Biochemist: The surface this nanobody covers is a mostly helical patch on the Stage 0 sporulation protein A homolog from Heliobacterium.

The target sequence is: MPKKVLIVDNSQFMRLLLKKMLIGTEYVVHEASSGSEAIYLWKSIQPDIATVDISMPEMDGFETIKAIKVLYPGAKIIVCSARNHESTVDDALRAGAVDYLVKPITKEKLLSMLKKIL

The starting nanobody is: QVQLVESGGGSVQAGGSLRLSCAASGSTFRLIGMGWFRQAPGKEREGVAALNADEASEYYANSVKGRFTVSLDNAKNTVYLQMNSLKPEDTALYYCAAVVLRRDLDPPGGFYLYWGQGTQVTVSA

Here is the predicted structure of the unmutated complex.
Amino acid sequence: MPKKVLIVDNSQFMRLLLKKMLIGTEYVVHEASSGSEAIYLWKSIQPDIATVDISMPEMDGFETIKAIKVLYPGAKIIVCSARNHESTVDDALRAGAVDYLVKPITKEKLLSMLKKIL
Amino acid sequence: QVQLVESGGGSVQAGGSLRLSCAASGSTFRLIGMGWFRQAPGKEREGVAALNADEASEYYANSVKGRFTVSLDNAKNTVYLQMNSLKPEDTALYYCAAVVLRRDLDPPGGFYLYWGQGTQVTVSA
Repeated sequence: MPKKVLIVDNSQFMRLLLKKMLIGTEYVVHEASSGSEAIYLWKSIQPDIATVDISMPEMDGFETIKAIKVLYPGAKIIVCSARNHESTVDDALRAGAVDYLVKPITKEKLLSMLKKIL
Repeated sequence: QVQLVESGGGSVQAGGSLRLSCAASGSTFRLIGMGWFRQAPGKEREGVAALNADEASEYYANSVKGRFTVSLDNAKNTVYLQMNSLKPEDTALYYCAAVVLRRDLDPPGGFYLYWGQGTQVTVSA
């Protein structure tokens, strides 16, 4: 069965960019524009992996990750961030993320990460 | 403001049973789901069991499958963890966590995460 990827980012431009990187791959892409939408849609989508931006204004990405991990402890989540400080990496892992990508994200980095985790 | 209060912890011999409860109270909210976590001395906190009220589905860590059962009483906003066939390695501080819908915030339908203070479970050989 094809693997489902949920892209969680409040920027339509960023969601489109990541979606385009996955065109022609084995992945089925879904989108959420907020942490709240991601949590709401998680039941119906049941994604195999999600990318979560940590700077969303309504619910920060760390709180989104923590909430998803409470509801779906087996969820696989990659954090996307403009910052690569050690404290940001540690915070992502403590929130329950499996890995971390620093923007700008390249197609090669995204695909390599998905293959490693899935 | 939502508060989670765990209860039901205690000491028991191996093979015994305990039932934990976690009651959510506070201002206007709707419980979306709850999970149970535990932390043994010197170890990281780990997820044990979870229940999503909207899916009516249950999740269990491999180490507790077949022994632990999670359930939810929606009328009381209380989740339970029935722990049977307890082993010494189940000894830990058990926490509940809840994802709730807060109607008193803008925008409506925001999701919020709360943690309880924990209840101790001790299983002697």

What does the interface look like?

Structural biologist: All the structures and binding effects here are computed, and none is measured. With each chain numbered sequentially, the binder's Ile32, Phe37 and Val99 cover a hydrophobic patch formed by target Ala67, Val70 and Leu71. CDR2 lies along target Lys43, Tyr72 and Pro73, while Phe111 in CDR3 rests on target Ser36 and Ile39.

Biochemist: What does G33L/Y59D do to the nanobody?

Structural biologist: It is predicted to impair binding severely. In the starting design, Gly33 in CDR1 grazes target Leu71, and Tyr59 in CDR2 lies against target Pro73. The mutant has no reliable pose. Leucine may crowd the interface, or aspartate may suit the proline ring poorly.

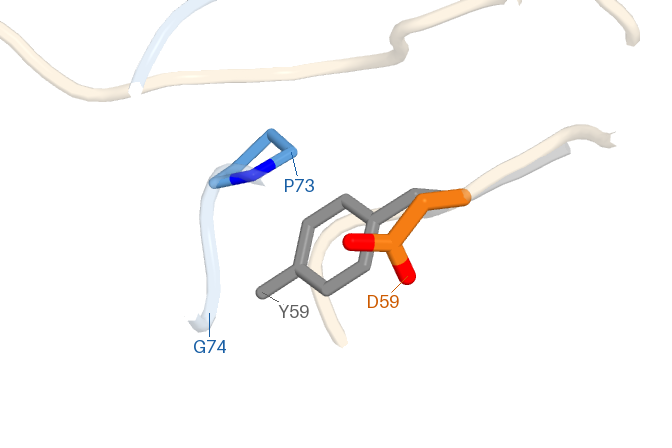
Y59D near target Pro73 and Gly74, overlaid on the earlier pose, with the old side chain gray, the new one orange and target residues blue. Each close-up shows one of several predicted models, with close polar atoms joined by dashes; the text follows the consensus of the predictions, so the two can differ.

Biochemist: And D54G, in CDR2?

Structural biologist: Predicted binding is essentially unchanged. Asp54 rests against target Lys43, whereas glycine hardly reaches it, so that side chain seems to contribute little.

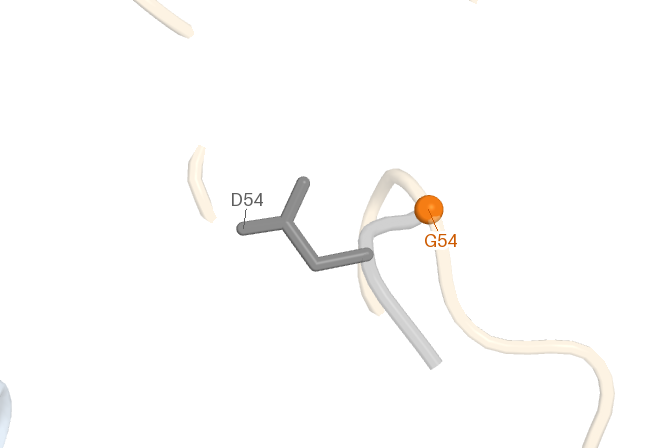
D54G, with the old binder overlaid on the new pose and no target residue near enough to draw.

Biochemist: What about lengthening it with D54E?

Structural biologist: This too leaves predicted binding about the same. Glu54 forms a hydrogen bond involving the backbone with target Lys43, while the binder's Ala97 loses touch with target Val70. The starting design remains the running best.

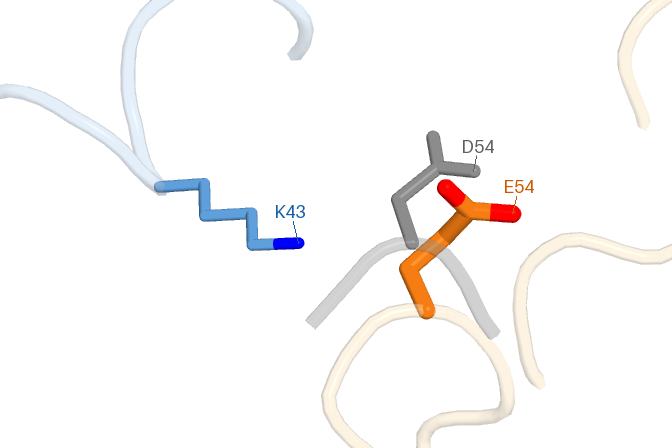
D54E beside target Lys43.

Biochemist: How does G35E/D54S/F111Y fare?

Structural biologist: The prediction is that it greatly impairs binding. No dependable pose emerges to replace the contacts of Gly35, Asp54 and Phe111. Gly35 in CDR1 sits at the edge of target Val70, so burying a charge there is a plausible cost, though the mutations are not separated.

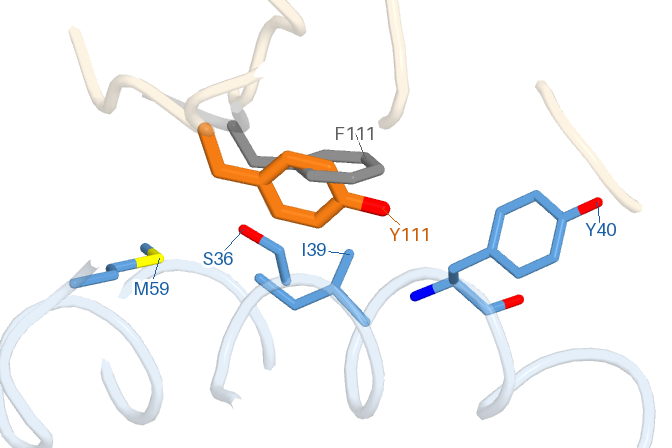
F111Y overlaid on the earlier pose, with target Ser36, Ile39, Tyr40 and Met59.

Biochemist: And M34D/E55Q?

Structural biologist: That pair is predicted to impair binding, and its placement is uncertain. Glutamine removes the charge of Glu55, which lies against target Lys43 and hydrogen-bonds to target Tyr72. Met34 only brushes target Val70, but this position usually points into a nanobody's core, where aspartate could disturb the fold.

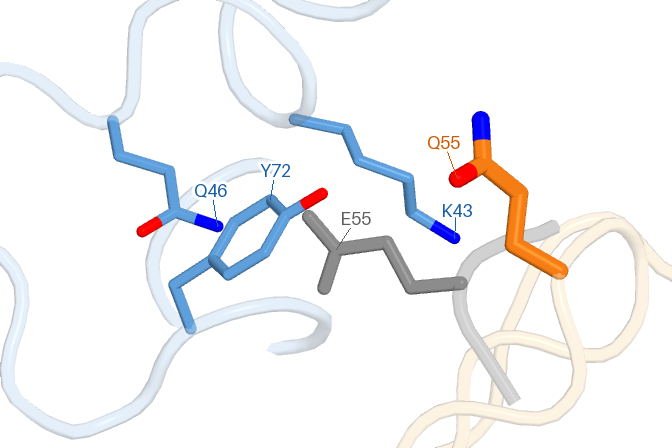
E55Q with target Lys43, Gln46 and Tyr72.

Biochemist: What happens with P108R, in CDR3?

Structural biologist: It is predicted to improve binding greatly and becomes the running best. Pro108 has no lasting contact. Arg108 forms a salt bridge and a backbone-to-backbone hydrogen bond with target Glu37, a backbone hydrogen bond with target Ser36, and lies against target Tyr40.

The pose shifts, bringing the binder's Pro107 to target Tyr40, Gly110 to Ser36 and Leu113 to Glu63, while Ala50 and Ala97 lose contacts. Arginine probably helps both through its charge and by supplying the backbone NH that proline lacks.

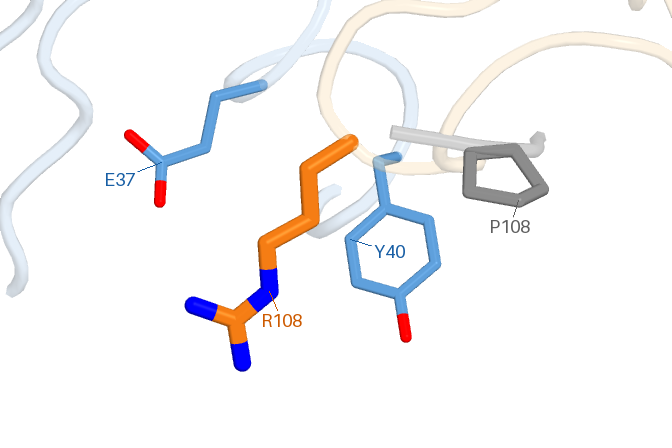
P108R with target Glu37 and Tyr40, the old binder overlaid on the new pose.

Biochemist: With Arg108 in place, what about G33S/E55M/G110A?

Structural biologist: Binding is predicted to be heavily impaired, with no trustworthy pose. Gly33 skims target Val70 and Leu71, Glu55 rests on target Lys43 and Tyr72, and Gly110 makes the backbone hydrogen bond to target Ser36. Either glycine site may lack room for a side chain, or the lost charge may matter.

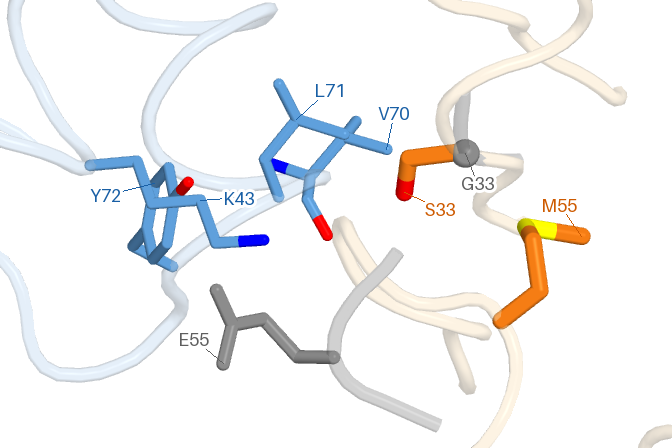
E55M and G33S overlaid on the earlier pose, with target Lys43, Val70, Leu71 and Tyr72.

Biochemist: And I32F, in CDR1?

Structural biologist: This single mutation is predicted to impair binding sharply. Phenylalanine keeps the contact with target Leu71 and adds target Ile39, but the pose moves. The binder's Asn52 loses its packing and hydrogen bond with target Leu71, and Glu55 leaves target Tyr72. The rigid ring apparently gains its contact at the expense of CDR2.

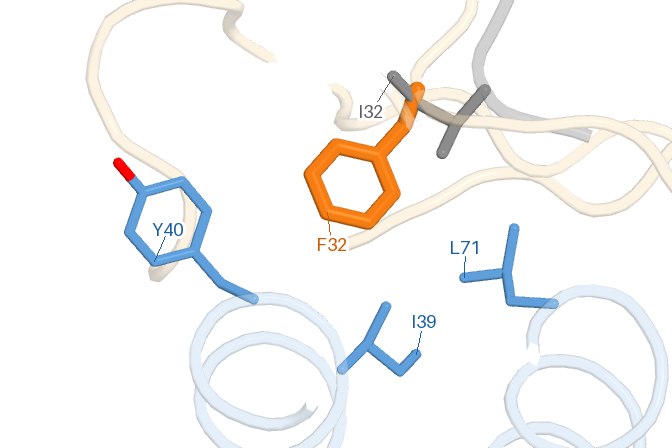
I32F among target Ile39, Tyr40 and Leu71.

Biochemist: What comes of G33L/R108T?

Structural biologist: It is expected to impair binding badly, and the complex cannot be placed reliably. Threonine cannot reproduce the salt bridge from Arg108 to target Glu37, and leucine again adds bulk beside target Val70 and Leu71. Either could be responsible.

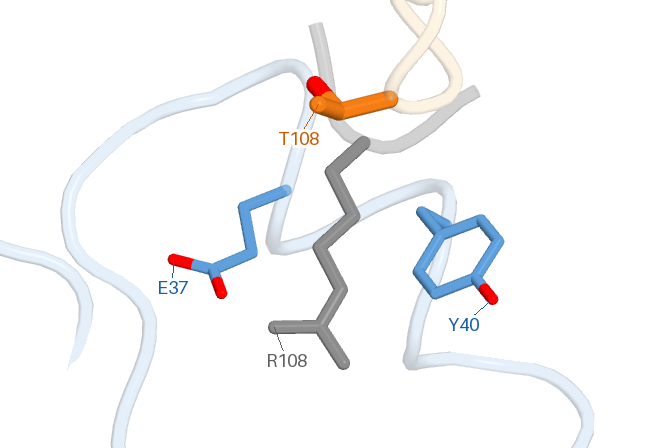
R108T overlaid on the earlier pose, with target Glu37 and Tyr40.

Biochemist: How about V99W/R108Y/F111I, all in CDR3?

Structural biologist: Together they are predicted to impair binding greatly, leaving no credible pose. Val99 nestles among target Ala67, Val70 and Leu71, where tryptophan may be too large. The mutant also gives up the charge of Arg108 and the ring of Phe111, which now covers target Ser36, Ile39 and Tyr40.

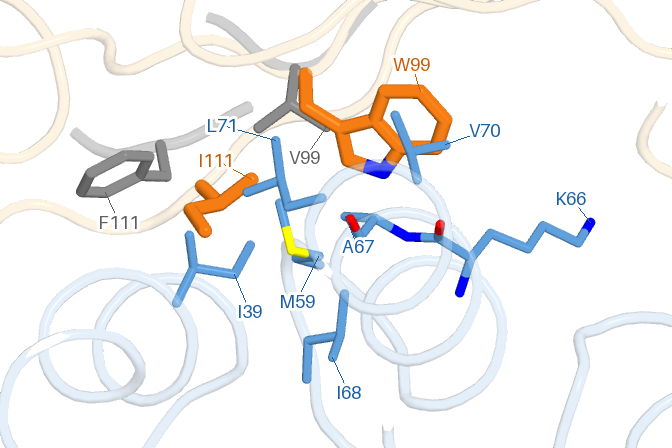
F111I and V99W overlaid on the earlier pose, with target Ile39, Met59, Lys66, Ala67, Ile68, Val70 and Leu71.

Biochemist: And P107G/G109S/F111Y?

Structural biologist: The models predict impaired binding. Tyr111 keeps the contacts of phenylalanine, but Gly107 loses target Tyr40 and Ser109 has no steady partner. Arg108 loses its backbone hydrogen bonds with target Ser36 and Glu37, and Asn52 its packing on target Leu71, although Glu55 gains a hydrogen bond to target Tyr72. Removing the proline may loosen the loop.

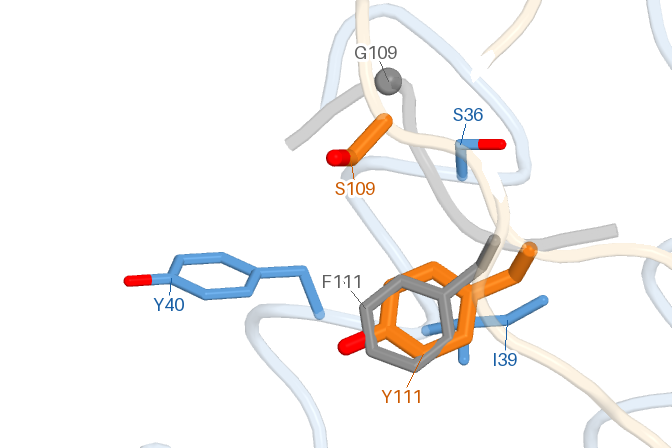
F111Y and G109S with target Ser36, Ile39 and Tyr40.

Biochemist: Back in CDR2, what does N52Y/D54V do?

Structural biologist: It is predicted to impair binding substantially, and no convincing pose appears. Asn52 hydrogen-bonds to the backbone of target Leu71, a job for which tyrosine is probably too long. Asp54 only grazes target Lys43, making position 52 the likelier cause, without proving it.

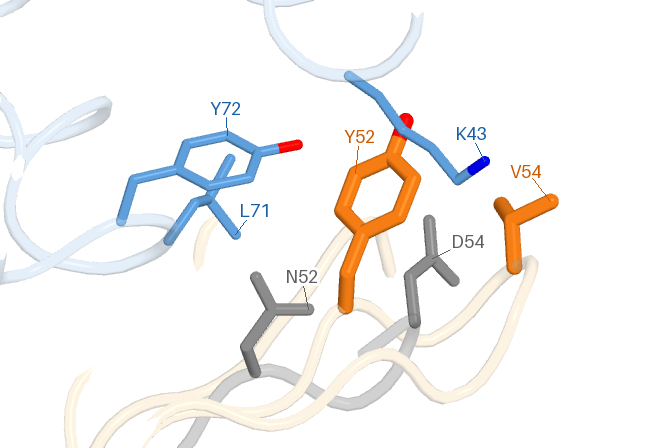
N52Y and D54V with target Lys43, Leu71 and Tyr72.

Biochemist: What about pairing D54E/F111Y?

Structural biologist: That is predicted to improve binding, and both mutations join Arg108 in the running best. The contacts do not explain the gain. Glu54 still just brushes target Lys43, Tyr111 keeps the same hold on target Ser36, Ile39 and Tyr40, and Glu55 loses its packing on target Tyr72. D54E alone is neutral in the starting design, but neither mutation is isolated in this background.

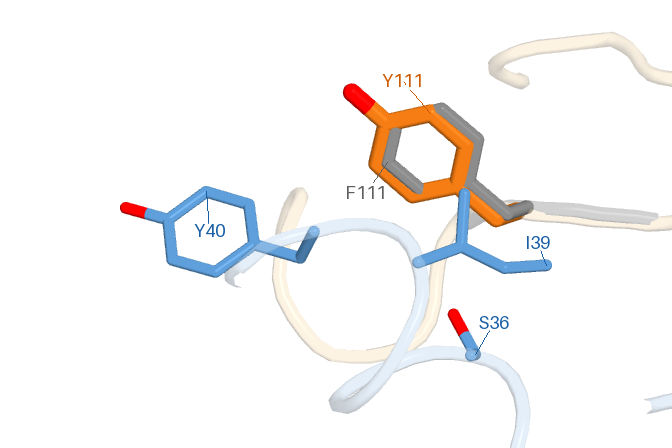
F111Y with target Ser36, Ile39 and Tyr40.

Biochemist: And G110S on that design?

Structural biologist: Small as it is, it is predicted to impair binding greatly. The backbone hydrogen bond to target Ser36 gives way to a faint touch. Pro107 leaves target Tyr40 and Leu113 leaves target Glu63, though Glu55 regains target Tyr72. Glycine probably permits a close approach or backbone shape that other residues cannot match.

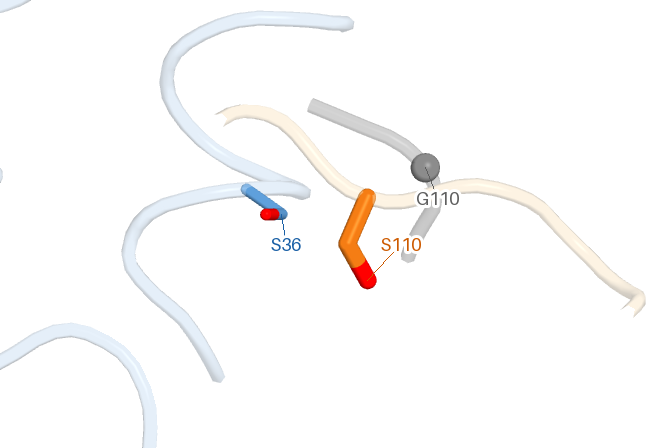
G110S beside target Ser36.

Biochemist: What is the result of N52G/E55L/G110L?

Structural biologist: This mutant is predicted to impair binding severely. Gly52 lets go of target Leu71, Leu55 trades a salt bridge with target Lys43 for packing on Lys43 and Tyr72, and Leu110 loses the hydrogen bond to target Ser36. The pose shifts, separating Pro107 from target Tyr40 and framework Glu44 from target Arg94. New nonpolar contacts with target Val70 and Pro73 apparently cannot compensate.

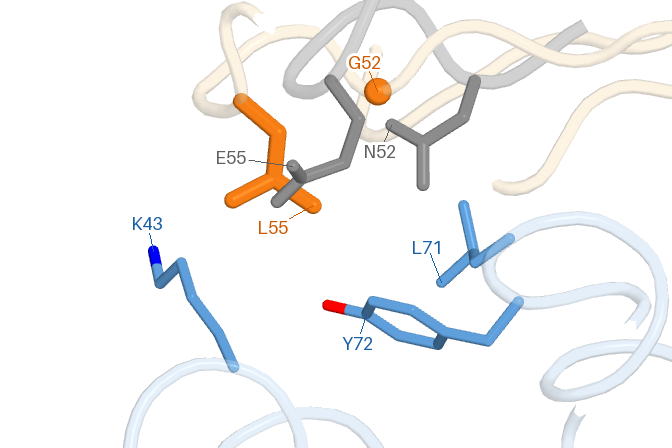
E55L and N52G with target Lys43, Leu71 and Tyr72.

Biochemist: And P107G/G110I?

Structural biologist: Binding is predicted to be impaired. Gly107 loses target Tyr40, and Ile110 merely grazes target Ser36. Arg108, though unchanged, loses its backbone hydrogen bonds and its salt bridge with target Glu37. Glu54 and Glu55 gain contacts around target Lys43, but the neighbors of Arg108 seem necessary to position it.

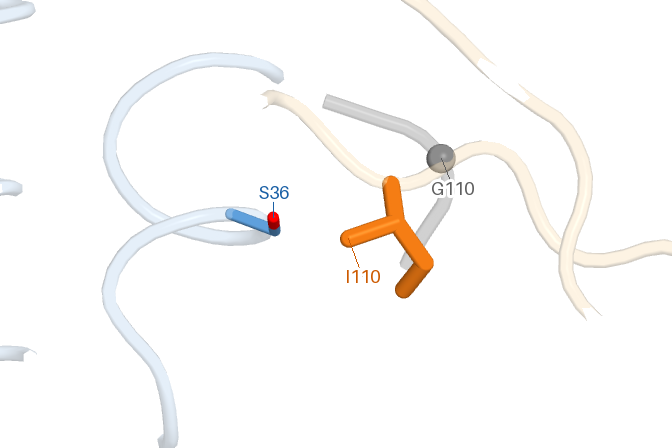
G110I beside target Ser36.

Biochemist: How does I32E/Y59S/G109E compare?

Structural biologist: It is predicted to improve binding, and all three mutations enter the running best. Glu32 still lies against target Leu71 and adds a salt bridge with target Lys43. Ser59 keeps the contact with target Pro73, and Glu109 skims target Ser34 and Ser36.

Elsewhere, the binder's Phe37 gains target Lys66, while Glu44 loses its salt bridge with target Arg94. Like charges also approach: binder Arg30 nears target Lys43, and the binder's own Lys43 nears target Arg94. The new salt bridge is a plausible source of the gain, but no mutant isolates it.

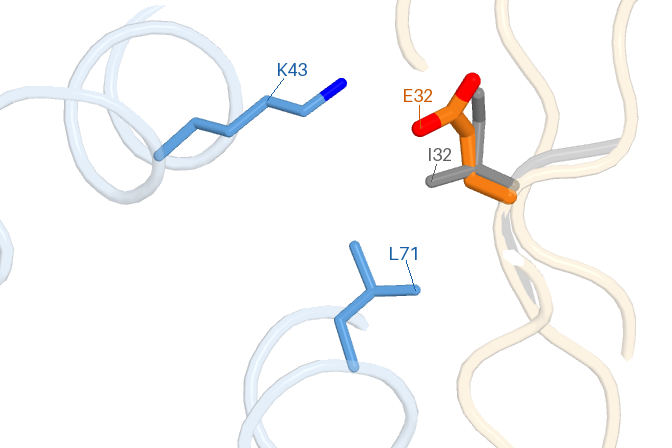
I32E with target Lys43 and Leu71.

Biochemist: What about L113D, in CDR3?

Structural biologist: It is predicted to impair binding greatly, and no reliable pose remains. Leu113 lies against target Glu63 and Ala67. Aspartate removes that nonpolar surface and probably puts one negative charge against another.

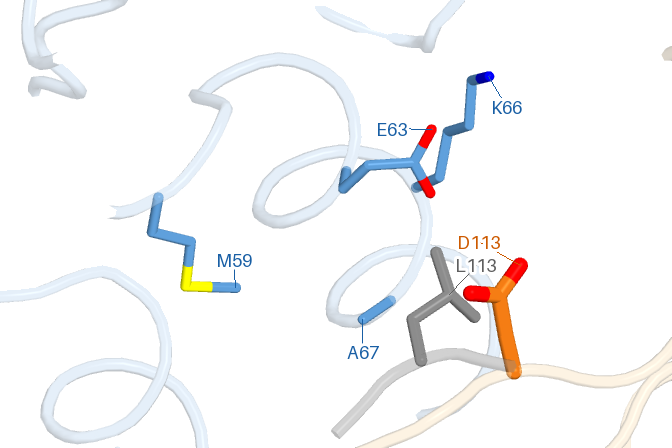
L113D with target Met59, Glu63, Lys66 and Ala67.

Biochemist: Which design comes out best overall?

Structural biologist: The one carrying I32E/D54E/Y59S/P108R/G109E/F111Y, which has a confidently modelled interface and is predicted to bind far better than the start.

Its sequence is: QVQLVESGGGSVQAGGSLRLSCAASGSTFRLEGMGWFRQAPGKEREGVAALNAEEASESYANSVKGRFTVSLDNAKNTVYLQMNSLKPEDTALYYCAAVVLRRDLDPREGYYLYWGQGTQVTVSA

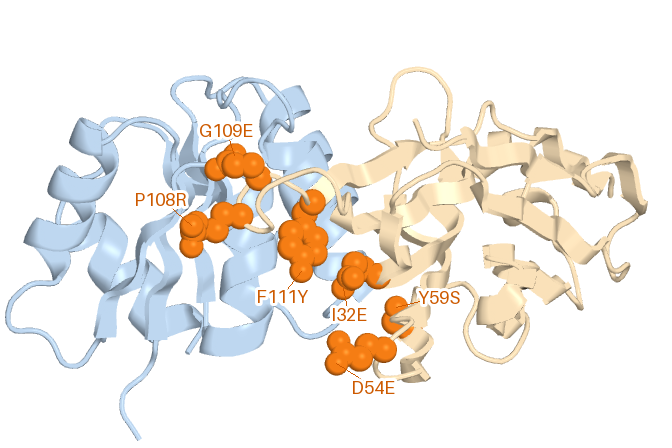
The whole final complex, with the target pale blue, the binder pale orange and side chains that differ from the start as orange spheres.

Biochemist: So what does this target want from a binder?

Structural biologist: The predictions favor a CDR3 fitted closely to target Ser36, Glu37 and Tyr40, with proline at binder position 107, arginine at 108, glycine at 110 and an aromatic ring at 111. In the final model, Arg108 keeps its backbone hydrogen bonds and Tyr40 packing without a salt bridge, so its value probably goes beyond charge.

The target's Ala67, Val70 and Leu71 patch suits modest nonpolar side chains like the binder's Val99 and Leu113, with Asn52 bonding to the target backbone alongside. Target Lys43 pairs with the binder's Glu32 and Glu54, although position 54 seems tolerant. The framework contributes too, with Glu44 and Glu46 pairing with target Lys66 and Arg94, and Trp115 bonding to target Glu63, though no mutant tests these.

The clearest things to avoid in the binder are phenylalanine at 32, aspartate at 113 and a side chain at 110. Replacing Gly33, Asn52 or Pro107 also looks unfavorable, but that evidence comes only from combined mutations.